# Reading a nanobody interface on a molybdopterin converting factor

The target is a molybdopterin converting factor from Planctomycetia, or possibly one domain of it. Its site combines a largely hydrophobic patch of helix and strand with neighbouring loops that offer prolines, a histidine, an aspartate and exposed backbone.

Target sequence: MKILVINNDGGGFADYVDVADGTTVAQLFERQIGATKPSHYLIRVNRQPCPADQVLREGDRISITPTKIEGAKS

Starting binder, a nanobody (VHH): QVQLVESGGGLVQAGDSLRLSCAASGRTSGIWYMGWFRQAPGKERERVASISWYTGSTDYADSVKGRFTISRDNAKRTLYLQMNTLKPEDTAVYYCAALWSGEWEYWGQGTQVTVSS

Co-folded model of the target and the binder:
């Protein structure tokens, strides 16, 4: 199935990716983000925050956005 | 949907080490990040360290870098904080937390760490 990925890290870009049926949003996120980046991202599916184990559906739109460390003023 | 239980706190002397544990139960597959927070009397709660539940990427507050290490054991659903070279200013209630749908939604009850000079 095809998923639109909107990566707002750096200059931002959007691309379609193919994933197997039953793929979760966390599995897709792990494929998209390298481990060396700042540790916090906000993940939305169809403009809504979601739990990591949400199963993706055909045509879902995923946004990946870097965020600031909580507990301190940004 | 998630319950968090901290353990391992106590009274120690400056320079000592402690290891905190946080057992997670319930729908832990929905967690994005886990973290340790602390709150000293009369102060705001602050994030100490956090770890991506999936990638293992870590982040630390400047005040604990080089002294504290966050780690996880996904098979045991357990989060750890190894605290070395403890200082009196590390005295606080330490909380385990889980980031769910964009927010730190799940919290443990806290465990007291007291560091005497």
């Amino acid at each position: 199935m095809k998923i639109l990925v909107i990566n707002n890290d750096g200059g931002g870009f959007a691309d379609y990716v193919d994933v197997a049926d039953g793929t979760t949003v966390a599995q897709l996120f792990e494929r998209q983000i390298g481990a060396t980046k700042p540790s916090h991202y906000l993940i939305r599916v169809n403009r809504q925050p979601c739990p990591a184990d949400q199963v993706l559906r055909e045509g879902d739109r995923i946004s990946i956005t870097p965020t600031k460390i909580e507990g301190a003023k940004s | 949907q998630v319950q968090l239980v901290e353990s391992g706190g106590g009274l120690v002397q400056a320079g000592d080490s402690l290891r905190l544990s946080c057992a997670a139960s319930g729908r832990t597959s929905g967690i994005w990040y886990m973290g340790w927070f602390r709150q000293a009397p009369g102060k705001e709660r602050e994030r100490v360290a956090s770890i991506s539940w999936y990638t293992g990427s870590t982040d630390y507050a400047d005040s604990v870098k080089g002294r504290f290490t966050i780690s996880r054991d996904n098979a045991k659903r357990t989060l750890y904080l190894q605290m070395n070279t403890l200082k009196p200013e590390d005295t606080a209630v330490y909380y385990c937390a889980a980031l769910w749908s964009g927010e730190w939604e799940y919290w443990g009850q806290g465990t007291q760490v007291t560091v005497s000079s």

All structures and binding outcomes here come from computation, and none has been measured. Residues are numbered sequentially along each chain, without an antibody numbering scheme.

The binder's three recognition loops all meet the site. CDR1 reaches the hydrophobic patch and target H40 and D53, CDR2 meets the target's helix and H40, and CDR3 lies against target P49, C50 and P51. Every change is made in the binder, and each mutant is compared with the parent sequence, meaning the best design so far.

## S101→I and W104→F

In CDR3, S101 rests against target P49 and C50, while W104 grazes target E70. What happens with isoleucine and phenylalanine in their places?

The mutant scores far below the parent sequence, which is kept. It has no reliable modelled position on the target. A branched isoleucine may crowd the loop where serine fits, though the smaller ring at 104 could also contribute.

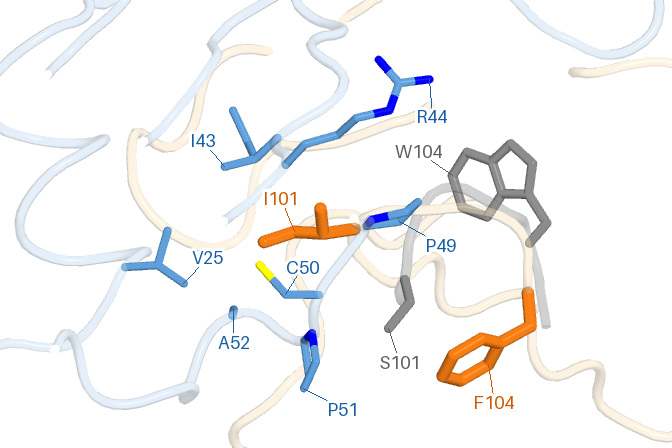
S101→I and W104→F are laid onto the parent's pose near target P49, C50 and P51, with old side chains gray, new ones orange and target residues blue. Only one of the repeated predictions is pictured each time, with dashes for its possible hydrogen bonds; the text goes by what most predictions agree on, which may be fewer bonds.

## S29→A and G30→D

In CDR1, S29 hydrogen-bonds to target D53, and the backbone of G30 bonds to that of target A52. How do alanine and aspartate fare here?

They are predicted to be very harmful and are dropped. The new contacts are uncertain, but chemistry suggests two costs: alanine lacks the bonding hydroxyl, and aspartate brings a negative charge near target D53.

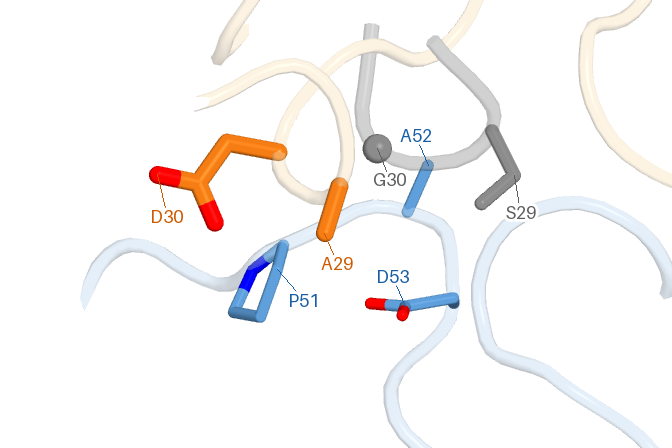
G30→D and S29→A are shown with target P51, A52 and D53.

## W32→H and S57→L

W32 in CDR1 nestles among target V25, A26, F29, I43, P51 and A52 and hydrogen-bonds to the backbone of target C50. S57 in CDR2 only brushes target K37 and S39. What do histidine and leucine do?

This mutant is predicted to bind far worse, so the parent sequence stays. No dependable complex emerges. Histidine, smaller and more polar than tryptophan, probably covers the hydrophobic patch poorly, although leucine's effect cannot be separated out.

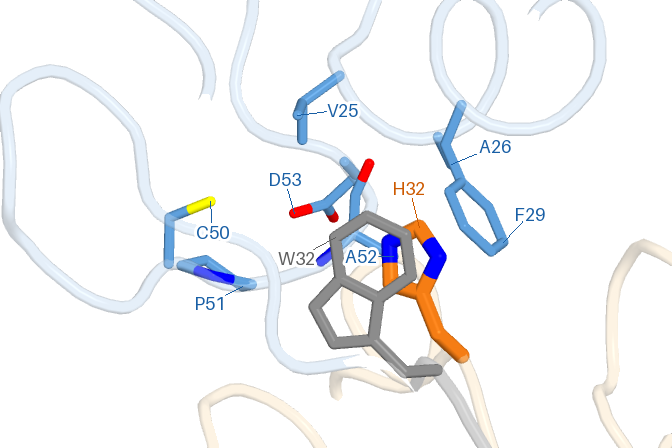
W32→H is laid onto the parent's pose beside target V25, A26, F29 and C50.

## R27→G and S57→A

R27 in CDR1 forms a salt bridge with target D53, and binder S57 lightly meets target K37 and S39. What follows from trimming both?

The mutant scores below the parent sequence and is set aside. Neither new residue keeps a steady contact with the target. The missing charge pair is a likely cost, with the loss of serine's hydroxyl possibly adding to it.

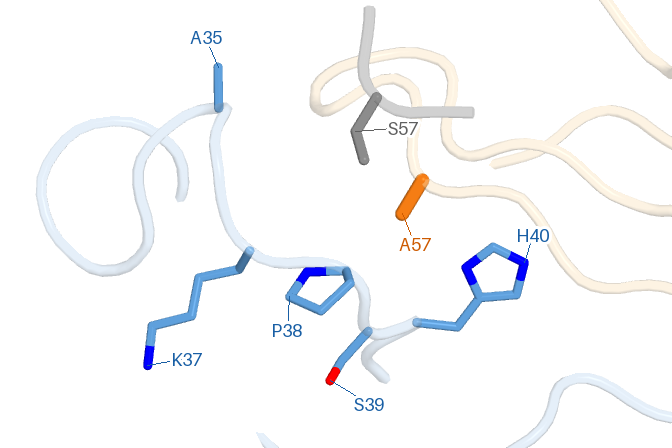
S57→A is shown with target K37, P38, S39 and H40.

## Y33→I, S50→I and S101→I

Y33 in CDR1 lies against target H40 and hydrogen-bonds to the backbone of target Y41. S50 in CDR2 also engages target H40, through a hydrogen bond, and binder S101 touches target P49 and C50. How does isoleucine suit these positions?

The combination is predicted to be very harmful and is discarded. The binder's placement becomes uncertain. Isoleucine cannot replace serine's bond to the histidine and may be too bulky at either serine position, but no single change is isolated.

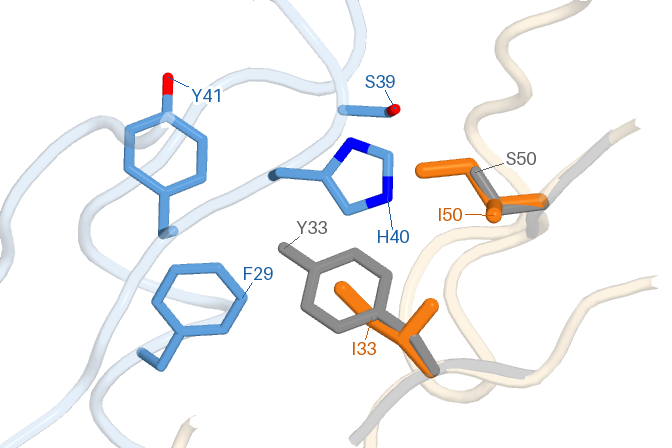
Y33→I and S50→I are laid onto the parent's pose near target H40 and Y41.

## I31→P and Y33→H

In CDR1, I31 hardly reaches target A52, while Y33 engages target H40 and Y41. What is the effect of proline and histidine?

Predicted binding is far worse, and the parent sequence stands. With no trustworthy arrangement to inspect, the cause is open. Proline could bend the backbone next to binder W32, or histidine could be too polar for position 33.

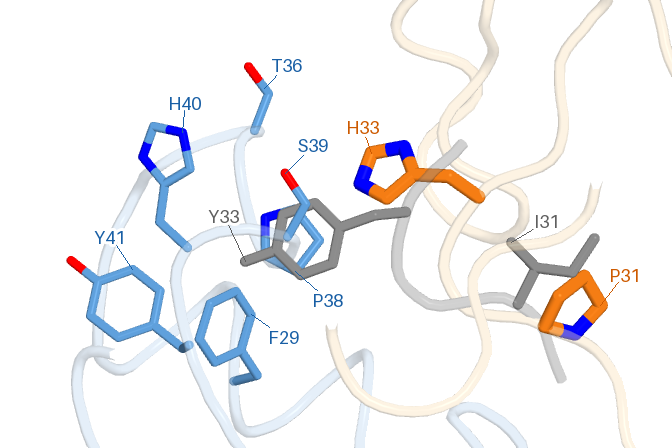
Y33→H and I31→P are shown with target F29, H40 and Y41.

## G30→Y, W32→V and S101→F

Binder G30 bonds to the backbone of target A52, binder W32 covers the hydrophobic patch, and binder S101 meets target P49 and C50. What comes of redistributing the aromatic rings this way?

The mutant scores far below the parent sequence and is not kept. It settles into no convincing position. Valine plausibly leaves much of the patch uncovered, while the added rings may crowd the target's loop.

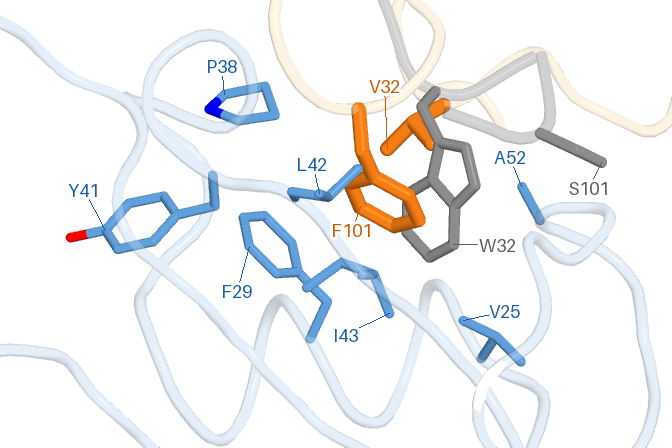
W32→V and S101→F are shown with target V25, F29, I43 and A52.

## L99→N, W100→Y and E105→D

In CDR3, W100 leans on target P51, whereas L99 and E105 have no lasting target contact. How does the mutant compare?

It is predicted to bind worse, and the parent sequence remains. Y100 still meets target P51, but binder S101 loses its contact with target P49. This suggests a shift in CDR3, to which even residues away from the target might contribute.

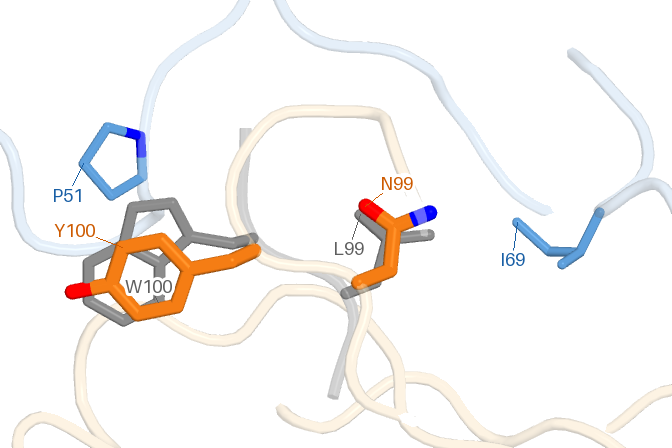
W100→Y and L99→N are shown with target P51 and I69.

## W100→T and W104→N

Binder W100 contacts target P51, and binder W104 skims target E70. What happens when both become small and polar?

The pair is predicted to be very harmful and is left behind. The complex is too uncertain to assign contacts. Losing so much nonpolar surface may weaken packing against the target or within CDR3 itself.

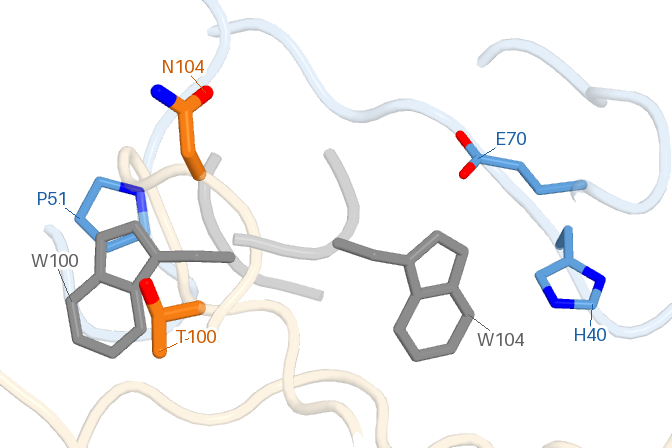
W104→N and W100→T are laid onto the parent's pose near target H40, P51 and E70.

## G30→I, Y33→L and W100→V

Binder G30 bonds to the backbone of target A52, binder Y33 engages target H40 and Y41, and binder W100 rests on target P51. How do aliphatic side chains fare in their places?

The mutant scores above the parent sequence and replaces it, carrying all three changes forward. I30 keeps the backbone bond and adds packing against target P51, which binder V100 also touches. L33 gives up the bond to target Y41 but contacts target H40 and I69.

Elsewhere, binder S29 gains a backbone bond with target D53, binder T55 meets target F29, and binder S57 meets target P38. Compact nonpolar side chains may let the loops seat more closely, though the credit belongs to the set.

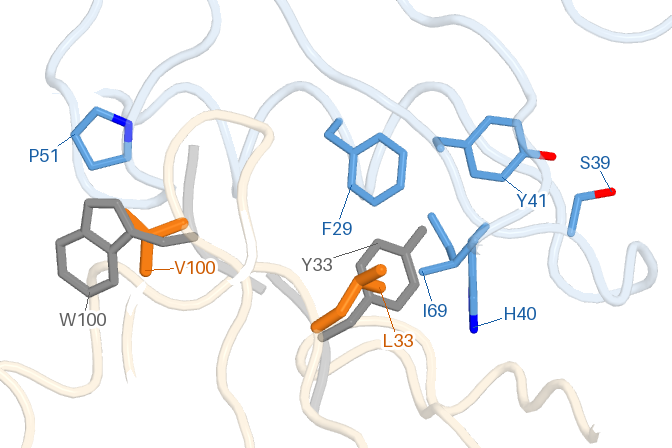
Y33→L and W100→V are shown with target H40, Y41, P51 and I69.

## R27→N, S57→H and G102→F

Binder R27 pairs with target D53. Binder S57 now bonds to the backbone of target K37 and touches target P38, while G102 in CDR3 just reaches target L42 and P49. What do these replacements bring?

The mutant is predicted to bind far worse and is dropped. Its placement is unreliable. Asparagine cannot make the salt bridge, and phenylalanine may not fit where glycine sits, but the result cannot judge any one change.

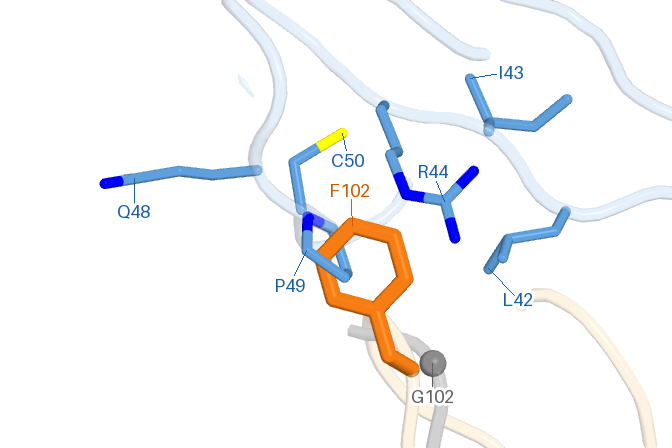
G102→F is laid onto the parent's pose near target L42 and P49.

## W32→S, S50→V and D59→G

Binder W32 fills the hydrophobic patch. In CDR2, S50 hydrogen-bonds to target H40, and D59 lies against that same histidine. How does the design respond?

It scores far below the parent sequence, which is retained. No clear binding arrangement appears. The changes probably weaken two regions together, stripping the large ring from the patch and removing partners of target H40.

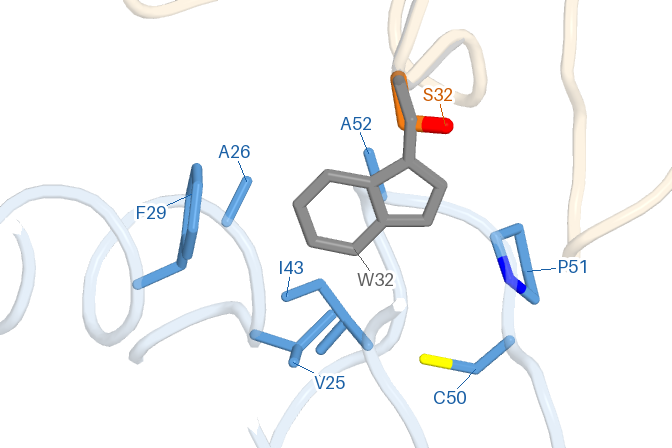
W32→S is laid onto the parent's pose among target V25, F29, I43 and P51.

## L99→E and V100→Y

In CDR3, L99 makes no steady target contact, and V100 touches target P51. What follows from adding a charge and a ring?

The changes are predicted to be very harmful and are not adopted. Y100 still touches target P51, but binder L33 and W104 lose their packing against target I69, and framework R47 loses a hydrogen bond to that residue's backbone. Either change might reshape CDR3 and so disturb contacts some distance away.

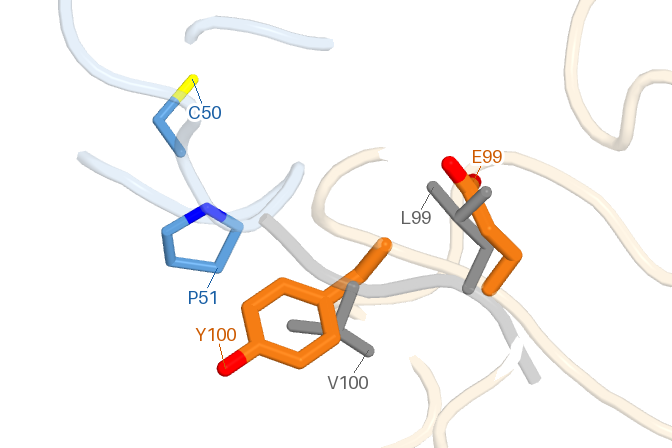
V100→Y and L99→E are shown with target C50 and P51.

## L33→P and V100→A

Binder L33 sits against target H40 and I69, and binder V100 against target P51. How do proline and alanine compare?

Predicted binding is far worse, leaving the parent sequence in place. The new contacts cannot be read reliably. Both replacements offer less nonpolar reach, and proline may also distort the backbone beside binder W32.

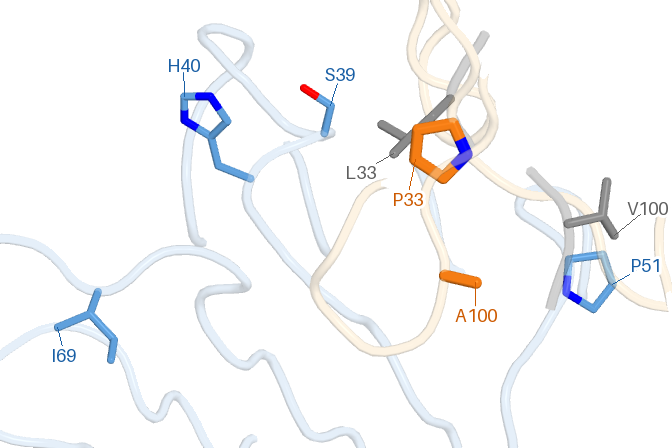
L33→P and V100→A are shown with target H40, P51 and I69.

## I30→A and W53→T

Binder I30 touches target P51 and bonds to the backbone of target A52. W53 in CDR2 has no stable target contact. What does shrinking both do?

The pair is predicted to be harmless, scoring about level with the parent sequence, which is kept. A30 retains the backbone bond without the packing. Binder S29 and R47 lose their bonds to the backbones of target D53 and I69, respectively. The contacts do not explain why these losses cost so little.

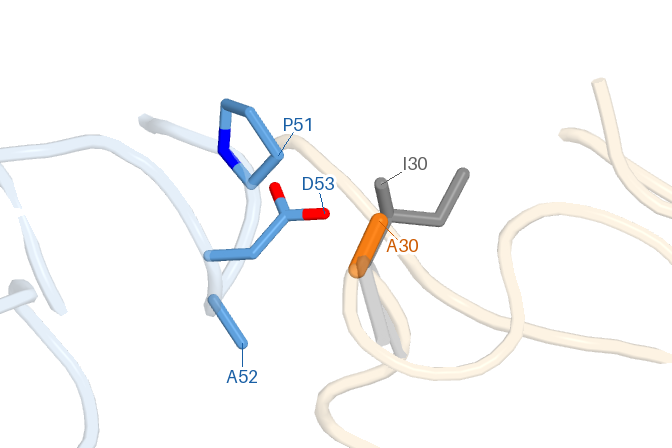
I30→A is shown with target P51, A52 and D53.

## S29→Y and W32→L

Binder S29 holds target D53 through backbone and side-chain hydrogen bonds, and binder W32 spans the hydrophobic patch. How do tyrosine and leucine perform?

The mutant scores far below the parent sequence and is discarded. It finds no well-defined position. Leucine is hydrophobic but lacks tryptophan's breadth and ring NH, which may matter here, and tyrosine may be too long to bond as serine does.

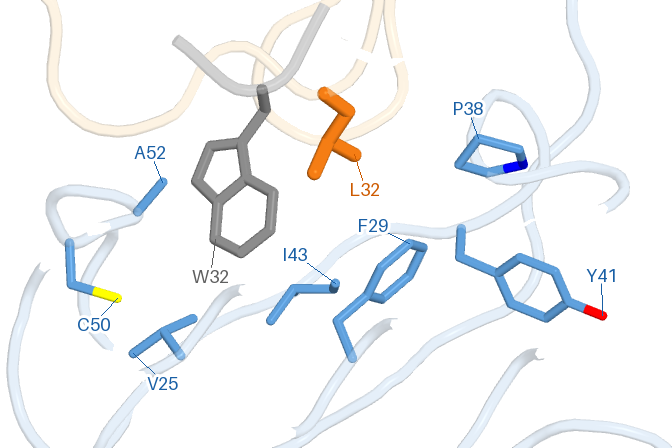
W32→L is shown with target V25, F29, I43 and C50.

## S29→V and S52→Y

Binder S29 bonds to target D53, while S52 in CDR2 makes only glancing contact with target H40. What happens when both grow?

The changes are predicted to be very harmful, so the parent sequence continues. The modelled complex is doubtful. Valine has no hydroxyl to offer the aspartate, and tyrosine could crowd the histidine, so either might be responsible.

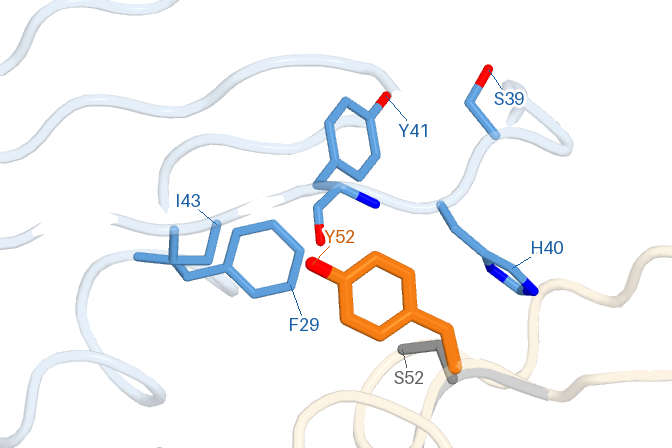
S52→Y is laid onto the parent's pose near target S39, H40 and Y41.

## S57→E and S101→P

Binder S57 contacts target K37 and P38, and binder S101 lies along target P49 and C50. What do glutamate and proline make of these positions?

The mutant is predicted to bind far worse and is set aside. No credible placement is found. Proline may strain CDR3, and a nearby target lysine does not guarantee glutamate a salt bridge, especially as serine's bond is to the backbone.

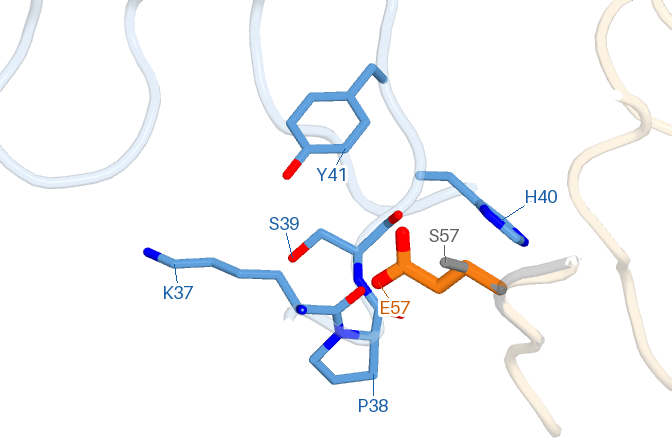
S57→E is laid onto the parent's pose near target K37, P38 and S39.

## S29→T and S57→H

Binder S29 hydrogen-bonds to target D53, while binder S57 bonds to the backbone of target K37 and rests on target P38. How do threonine and histidine fare?

Together they are predicted to be helpful, and both are carried forward. T29 preserves serine's contacts with target D53. H57 trades the backbone bond for packing along target P38, S39 and H40, while binder W104 loses contact with target A72.

Threonine keeps a short hydroxyl-bearing side chain, and histidine's broader coverage may supply the gain, though neither is tested alone. The earlier poor result with S57→H therefore probably reflects the changes that accompany it there.

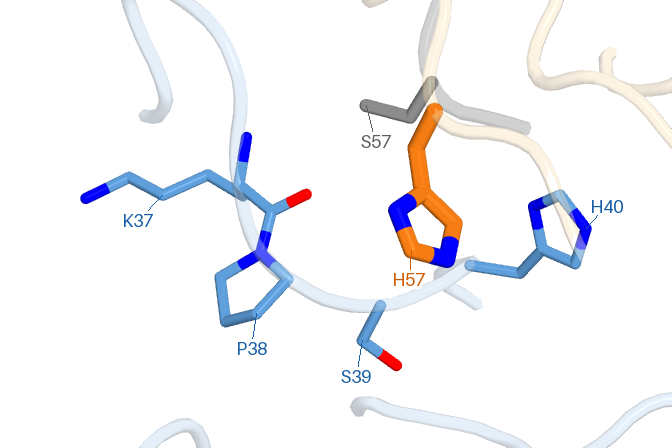
S57→H is shown with target K37, P38, S39 and H40.

## The resulting design

The best design overall carries S29→T, G30→I, Y33→L, S57→H and W100→V. It is predicted to bind better than the starting nanobody, with moderate confidence in the modelled interface.

Final sequence: QVQLVESGGGLVQAGDSLRLSCAASGRTTIIWLMGWFRQAPGKERERVASISWYTGHTDYADSVKGRFTISRDNAKRTLYLQMNTLKPEDTAVYYCAALVSGEWEYWGQGTQVTVSS

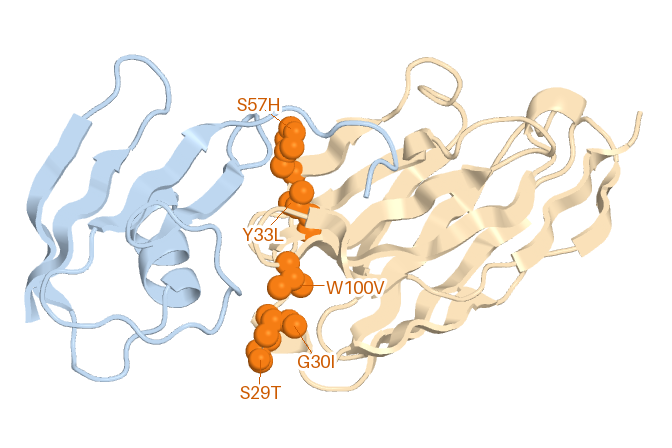
The whole final complex shows the target in pale blue and the binder in pale orange, with side chains that differ from the start as orange spheres.

## What this target wants from a binder

The predictions favor a CDR1 built around tryptophan at 32, covering the target's hydrophobic patch and bonding to the backbone of target C50. They also favor arginine at 27 and serine or threonine at 29, both facing target D53. Isoleucine at 30, leucine at 33 and valine at 100 suit target P51, H40 and I69 as a set, although alanine appears tolerated at 30.

In CDR2, the favored design has serines at 50 and 52 bonding to target H40, Y54 and T55 against the target's helix, and histidine at 57 along the adjoining loop. CDR3 stays small at 101 and 102, while binder W104 and framework F37, R45, R47 and W107 cover target I69, G71 and A72.

The predictions disfavor mutants that shrink binder W32, remove partners of target D53, enlarge binder positions 50, 52, 101 or 102, make position 99 polar, or put proline at 31, 33 or 101. Because every mutant combines changes, each of these single-position preferences remains an inference.